Student: The target is dUTP diphosphatase, with the sequence MMTGHKNISIRRLHPDAHPLRRGSSQAAATDVAYVGDKSIVIHPGQVVKVPTGWAFAVPDQIAMQVLPRSGLSTKRFLRPANTPGLLDPDYRGELFVALENFGNNVARIDPGEYIAQIMFVPFYKPMFQIENVLSDTERGDGGFGSTEERGRG

The starting binder is SYAEEVEAIGNLIKRYLKNFREQKANQDSEGQKEAAKAALVYFWNHQKRRFQKVLDAAKKKVSPEEYEKIKARANELLAKYKKQVEEALKQ

Structure prediction before any mutation:
């Protein structure tokens, strides 16, 4: 089913909007950068709405997820506060990243720094059917609740 | 100051070109490469206009001697980055 490239139309909302970038040729996600003229200072616990200067026309049946960049999270303790962010295909506004400083030190991001990554994920729109009994499986109801059966205790 | 504004524009161009080269190295298709080049041209033309706006404002506000220093630095940065933009577009 995933047999080729999908075209995503994008609109530049700011003349300085930085290029959308893959971190490597095999990366599943695309980096998005802060567009602005000055560094943003982010204090511990603060969430700052960071503009990217891009809007996206996401095709039907595809959602855009906003994900942390591993280096930013592990080394500088900055992440999207609402990760994974989910943008429905009908959103046409500017992509903002609600960037959270979850560390103990003041953080700073400069113009053109890549502060999050986005991934485009096909999704299924199920019709839910309410049943009195679900079909059996070997796992049954033992998912994240399996320890509850063993540890009733 | 106007001299600081000139340097800030230069730093922005430097960052953008770095990001452009990294984007290009990881692109999958010729269509994406052409769109990136069009975006670079648009960005570059905008920065040229910003330099001119700073110079026009500085000419009205600072001494002729200071204006000539600011102009010389802006022209130096324009020439430097023009070459880099042209090289990036050829690739």
């Amino acid at each position: 089913m995933m047999t080729g490239h999908k075209n995503i139309s994008i609109r530049r909302l700011h003349p300085d909007a930085h290029p959308l970038r893959r971190g490597s040729s095999q990366a599943a996600a695309t980096d998005v950068a802060y567009v602005g003229d000055k560094s943003i200072v982010i204090h511990p616990g603060q969430v700052v709405k960071v503009p990217t200067g891009w809007a996206f026309a996401v095709p039907d049946q595809i959602a855009m997820q906003v994900l942390p960049r591993s280096g930013l999270s592990t080394k500088r303790f900055l992440r999207p506060a609402n990760t994974p962010g989910l943008l429905d295909p009908d959103y046409r506004g500017e992509l903002f990243v609600a960037l959270e400083n979850f560390g103990n030190n003041v953080a700073r991001i400069d113009p053109g720094e890549y502060i999050a990554q986005i991934m485009f994920v096909p999704f299924y729109k199920p019709m839910f059917q309410i049943e009195n009994v679900l079909s059996d499986t070997e796992r049954g109801d033992g998912g994240f609740g399996s320890t509850e059966e063993r540890g009733r205790g | 100051s106007y001299a600081e504004e000139v340097e800030a524009i230069g730093n922005l161009i430097k960052r953008y070109l770095k990001n452009f080269r990294e984007q290009k190295a990881n692109q999958d298709s010729e269509g994406q490469k052409e769109a990136a080049k069009a975006a670079l041209v648009y960005f570059w033309n905008h920065q040229k206009r910003r330099f001119q706006k700073v110079l026009d404002a500085a000419k009205k506000k600072v001494s002729p001697e200071e204006y000539e220093k600011i102009k010389a630095r802006a022209n130096e940065l324009l020439a430097k980055y023009k070459k880099q933009v042209e090289e990036a577009l050829k690739q």

All structures and binding effects here are computed predictions, not laboratory measurements.

Does R15K + Q47G improve recognition of the target?

Tutor: No, predicted recognition worsens. In the starting binder, Arg15 on helix 1 rests against target Gly112, and Gln47 on helix 2 hydrogen-bonds to target Asp16. Glycine cannot make that side-chain bond and may loosen the helix, but the variant has no reliable placement, and neither mutation can be singled out. The start remains the template, the best design so far, on which the next variant is built.

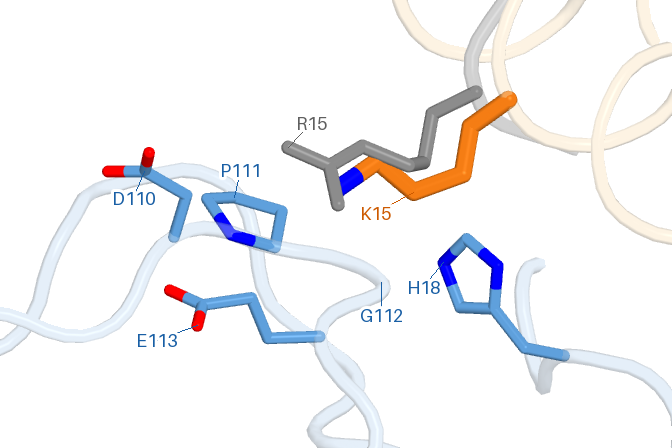
R15K near target Asp110, Pro111 and Gly112, with the old side chain gray, the new one orange and target residues blue. In every panel, a dashed line is a polar contact in that particular model; only those that persist from model to model count as bonds in the text.

Student: Can the L12K + H46I variant out-bind the template?

Tutor: No, it is predicted to fall short. Binder Leu12 and His46 lie against target Asp16 and Pro15, respectively. Either replacement could disturb the fit to this loop, but their contacts are too uncertain to read.

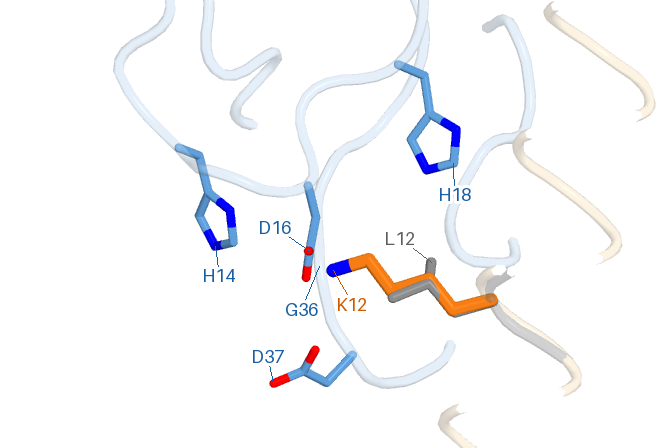
L12K laid onto the template's pose, near target His14, Asp16 and His18.

Student: True or false: Q23V weakens binding.

Tutor: False, predicted binding strengthens. Gln23, on helix 1, touches target Pro19 and hydrogen-bonds to the backbone of target Leu20. Valine gives up that bond and nestles against target Pro19 and Arg21, while binder His46 gains a hydrogen bond to target Asp16. A compact nonpolar group probably suits the proline ring and arginine's hydrocarbon stem. This becomes the template.

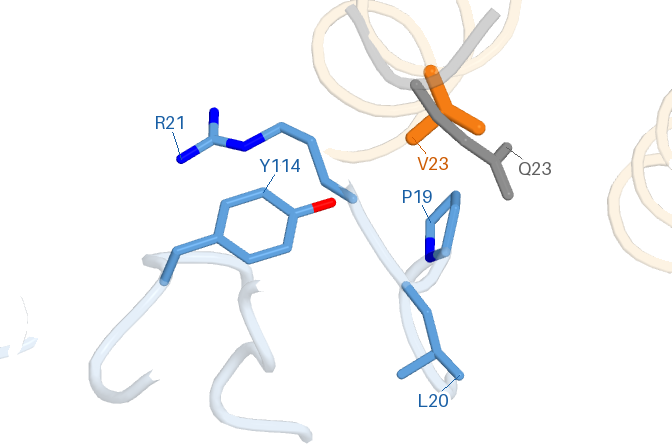
Q23V beside target Pro19, Leu20 and Arg21.

Student: Does V23Q + G31E confer better recognition?

Tutor: No, modelled recognition worsens sharply, and no dependable pose emerges. Restoring glutamine removes the valine that sits against target Pro19 and Arg21. Binder Gly31, on helix 2, has no stable target contact, so any added cost from glutamate is unexplained.

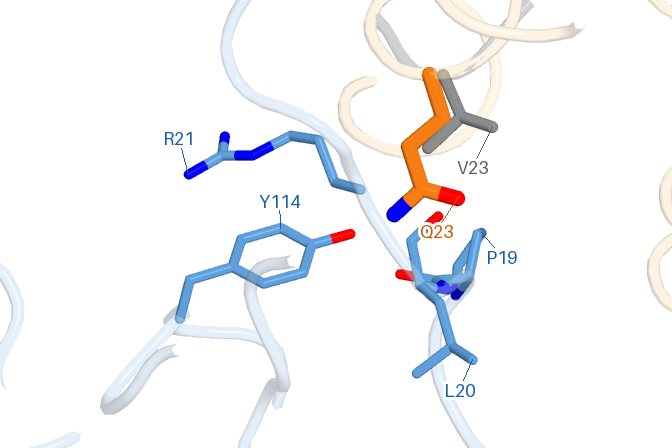
V23Q overlaid on the template's pose, beside target Pro19, Leu20 and Arg21.

Student: Can N19A bind more tightly than the template?

Tutor: No, it falls short in the prediction. Asn19, on helix 1, hydrogen-bonds to the target's His18 and Gly112 backbone and leans on its Tyr114. Alanine touches target Pro19 and Tyr114 but loses those bonds, which likely explains the decline.

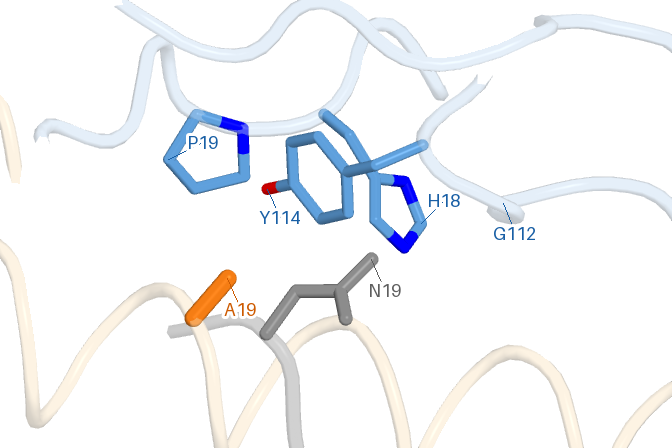
N19A among target His18, Pro19, Gly112 and Tyr114.

Student: True or false: F20W + F43W makes a weaker binder.

Tutor: False; computed binding barely shifts, so the template stays. Binder Phe20 only grazes target Pro19, and tryptophan meets it more fully. On helix 2, Trp43 lies against target Asp16 just as Phe43 does. Together, the larger rings seem tolerated without adding much.

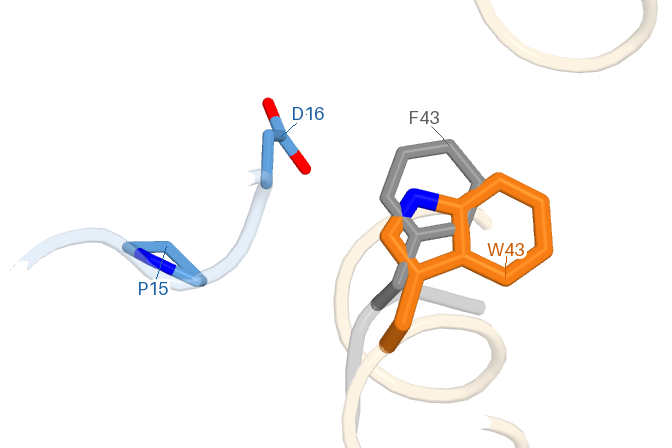
F43W next to target Pro15 and Asp16.

Student: Is the target better recognized with Y16N + V23L?

Tutor: No, predicted recognition is far worse, with no trustworthy pose. Binder Tyr16 covers target His18 and Pro19, and binder Val23 meets the same proline. Asparagine lacks the broad ring and leucine needs more room than valine, so either could spoil this patch.

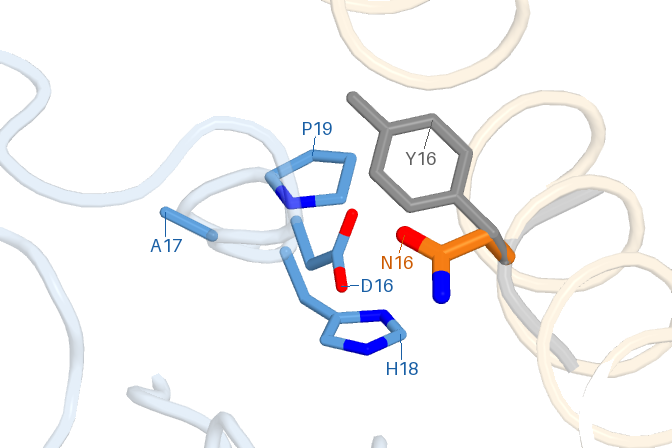
Y16N superimposed on the template's pose, near target His18 and Pro19.

Student: Can Y16T + N19Y out-bind the template?

Tutor: No, it is expected to fall far short, and it cannot be placed with confidence. Threonine removes the ring covering target His18 and Pro19, while a bulky tyrosine replaces the asparagine bonded to target His18 and Gly112. Both plausibly contribute.

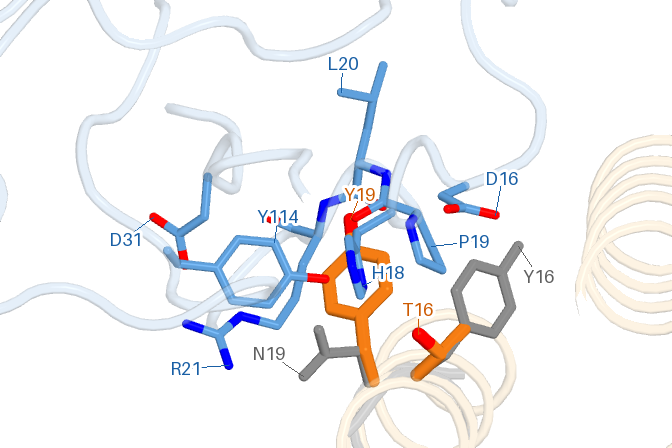
N19Y and Y16T laid onto the template's pose, near target His18, Pro19 and Tyr114.

Student: True or false: Y42V + R49E loosens the binder's hold.

Tutor: False, the predicted hold becomes much stronger, and this is the new template. On helix 2, Val42 touches target Arg12 and Pro15 as tyrosine does, and position 49 has no lasting target contact before or after. Binder Asn26 gains a hydrogen bond to the backbone of target Gly23. Valine may fit more neatly, or glutamate may improve the charge balance, but the contacts neither apportion the gain nor explain its size.

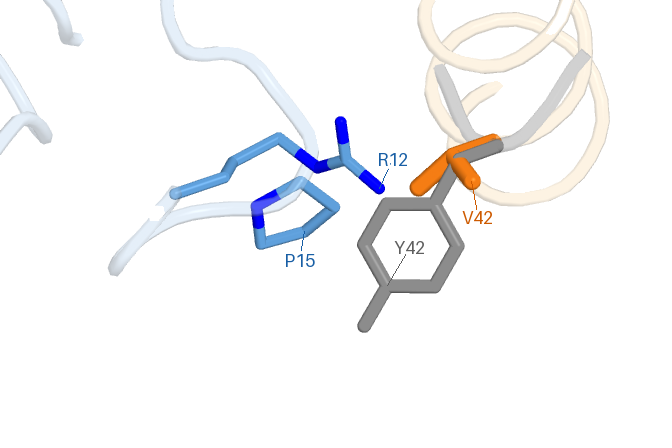
Y42V beside target Arg12 and Pro15.

Student: Does Y16I + H46N improve recognition?

Tutor: No, computed recognition drops steeply, leaving the pose uncertain. The binder loses the Tyr16 ring over target His18 and Pro19, along with His46, which touches target Pro15 and hydrogen-bonds to target Asp16. The smaller replacements may not reproduce that fit.

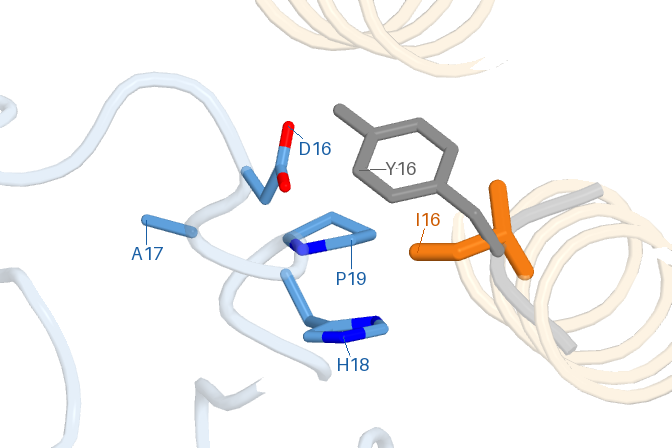
Y16I near target Asp16, His18 and Pro19.

Student: Can the R21K variant beat the template?

Tutor: No, the prediction is a tie, and the template stays. The binder's own Arg21, on helix 1, makes no consistent target contact, nor does lysine, which keeps the charge. A salt bridge from binder Arg15 to target Asp110 disappears without evident cost.

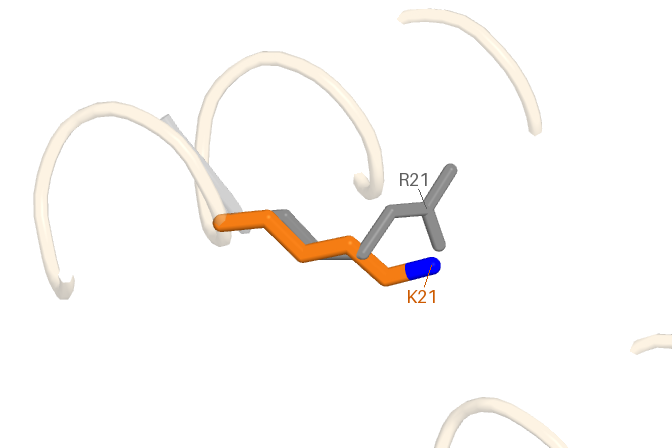
R21K on the binder, with no target residue close enough to draw.

Student: True or false: F43S weakens binding.

Tutor: True, modelled binding weakens. Binder Phe43 lies against target Asp16, whereas serine hydrogen-bonds to it. That bond apparently cannot make up for the lost ring, a reading consistent with tryptophan being tolerated here.

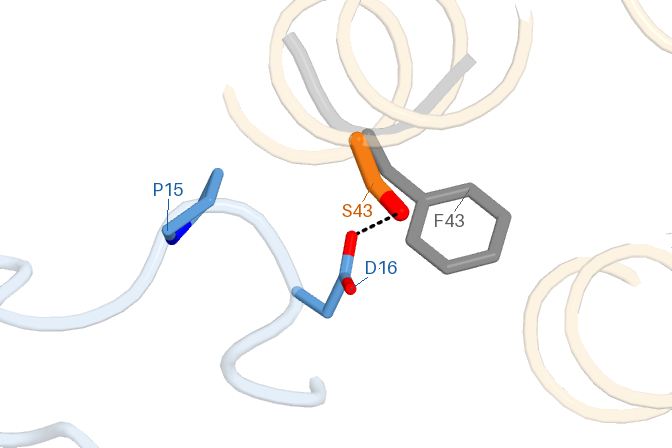
F43S next to target Pro15 and Asp16.

Student: Does V42R + A72K confer improved recognition?

Tutor: No, predicted recognition worsens. Binder Val42 fits against target Arg12 and Pro15, whereas arginine brings its positive charge close to that of Arg12, suggesting repulsion. Position 72, on helix 3, has no stable target contact with either side chain.

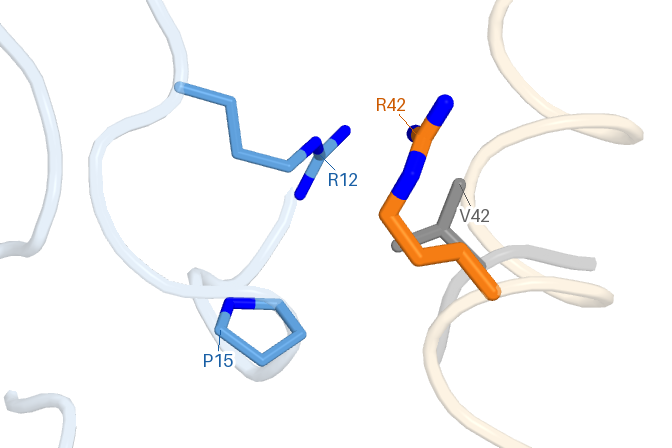
V42R beside target Arg12 and Pro15.

Student: Can N19A + V42R out-bind the template?

Tutor: No, its computed binding falls far short. Binder Ala19 touches target Pro19 but forfeits the hydrogen bonds to target His18 and Gly112, while binder Arg42 again approaches target Arg12. Binder Asn26 also loses its bonds to the target backbone at Arg22 and Gly23. The penalties appear to accumulate.

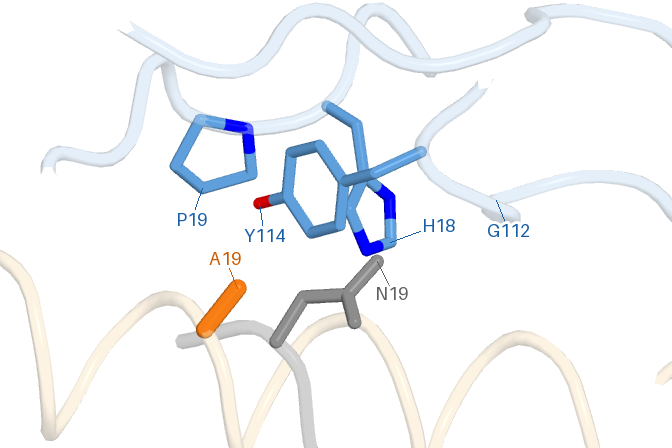
N19A with target His18, Pro19, Gly112 and Tyr114.

Student: True or false: N19S makes a weaker binder.

Tutor: True, it is predicted to be weaker. Serine touches target Pro19 and Tyr114 and hydrogen-bonds to the latter, but lacks asparagine's bonds to target His18 and Gly112. Taken with alanine, this suggests that the site needs asparagine's reach and bonding geometry, and that polarity alone is insufficient.

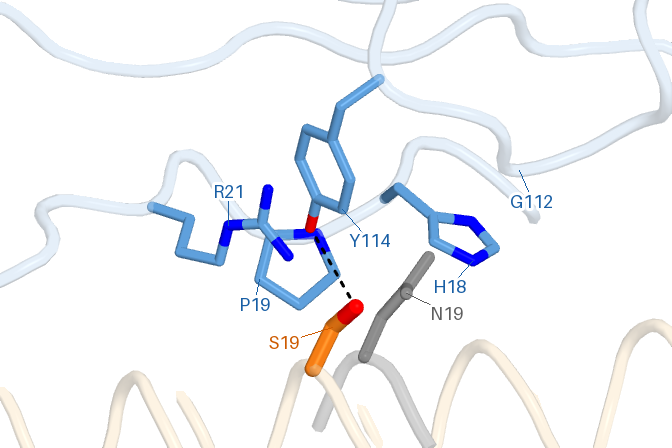
N19S among target His18, Pro19, Gly112 and Tyr114.

Student: Does V42R alone improve recognition?

Tutor: No, modelled recognition worsens. Valine's nonpolar contact with target Arg12 and Pro15 again gives way to neighboring positive charges, and binder Asn26 loses its bond to target Gly23. The mutation is therefore costly without A72K, probably through repulsion and lost packing.

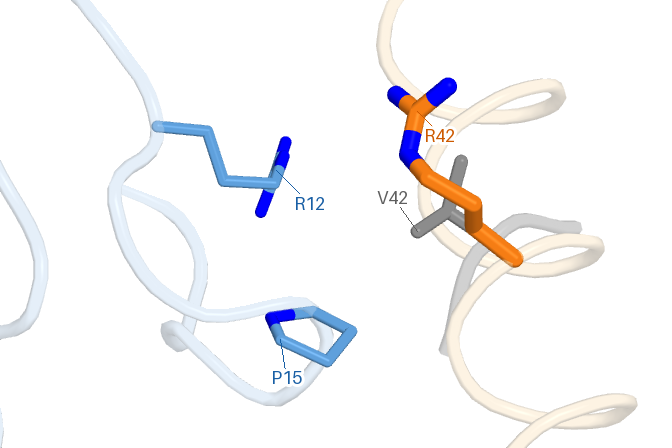
V42R near target Arg12 and Pro15.

Student: Can N26Q + A36L out-bind the template?

Tutor: Yes, the prediction is that it can, and both mutations are kept. Asn26, on helix 1, hydrogen-bonds to the target backbone at Arg22 and Gly23. Gln26 concentrates on Arg22, resting against it, bonding to its backbone and bonding to it through its own backbone. On helix 2, Leu36 reaches target Pro19, where alanine has no steady contact. Either longer side chain could supply the gain.

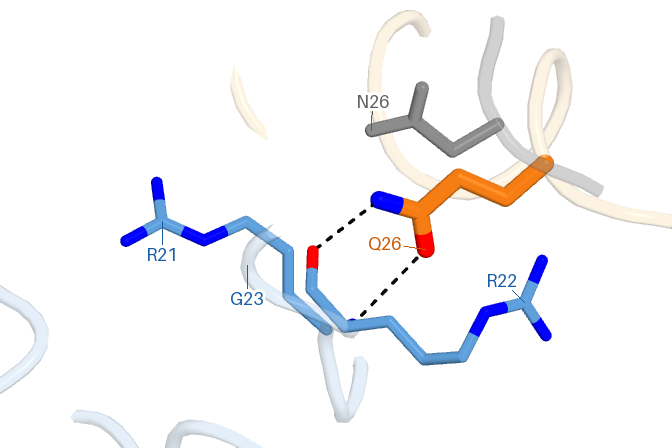
N26Q beside target Arg21, Arg22 and Gly23.

Student: Which design comes out best overall?

Tutor: The one carrying Q23V + N26Q + A36L + Y42V + R49E. It is predicted to bind far better than the start, with a confidently modelled interface. Its sequence is SYAEEVEAIGNLIKRYLKNFREVKAQQDSEGQKEALKAALVVFWNHQKERFQKVLDAAKKKVSPEEYEKIKARANELLAKYKKQVEEALKQ

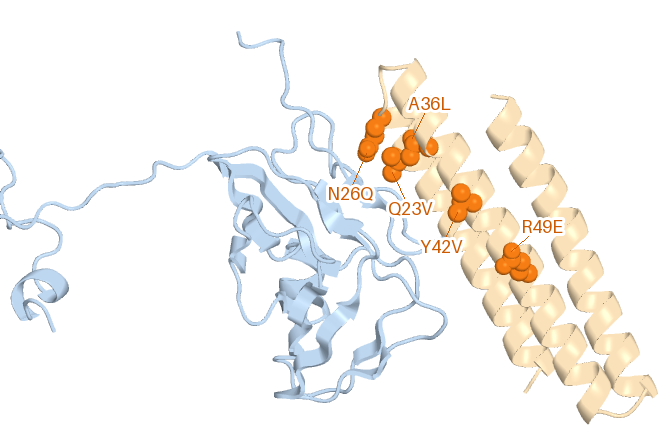
The whole final complex, with the target pale blue, the binder pale orange and side chains that differ from the start as orange spheres.

Student: What does this target want from a binder?

Tutor: The predictions favor two helices fitted along the target loop from Pro15 to Arg22. On helix 1, the clearest preferences are asparagine at 19, bonding to target His18 and Gly112, and compact, nonpolar valine at 23, against target Pro19 and Arg21. Binder Tyr16 seems to need its ring, though it only ever changes alongside another residue. Binder Arg15 and Glu22 add salt bridges to target Asp110 and Arg21, respectively.

On helix 2, they favor valine at 42, which arrives together with Glu49, and an aromatic ring at 43. Binder His46 and Gln47 hydrogen-bond to target Asp16, and binder Arg50 pairs with target Asp37. Binder Gln26 and Leu36 are favored as a pair, reaching target Arg22 and Pro19.

The predictions argue against a positive charge at binder position 42, facing target Arg12, against shortening Asn19, and against trading the rings at 16 and 43 for smaller side chains.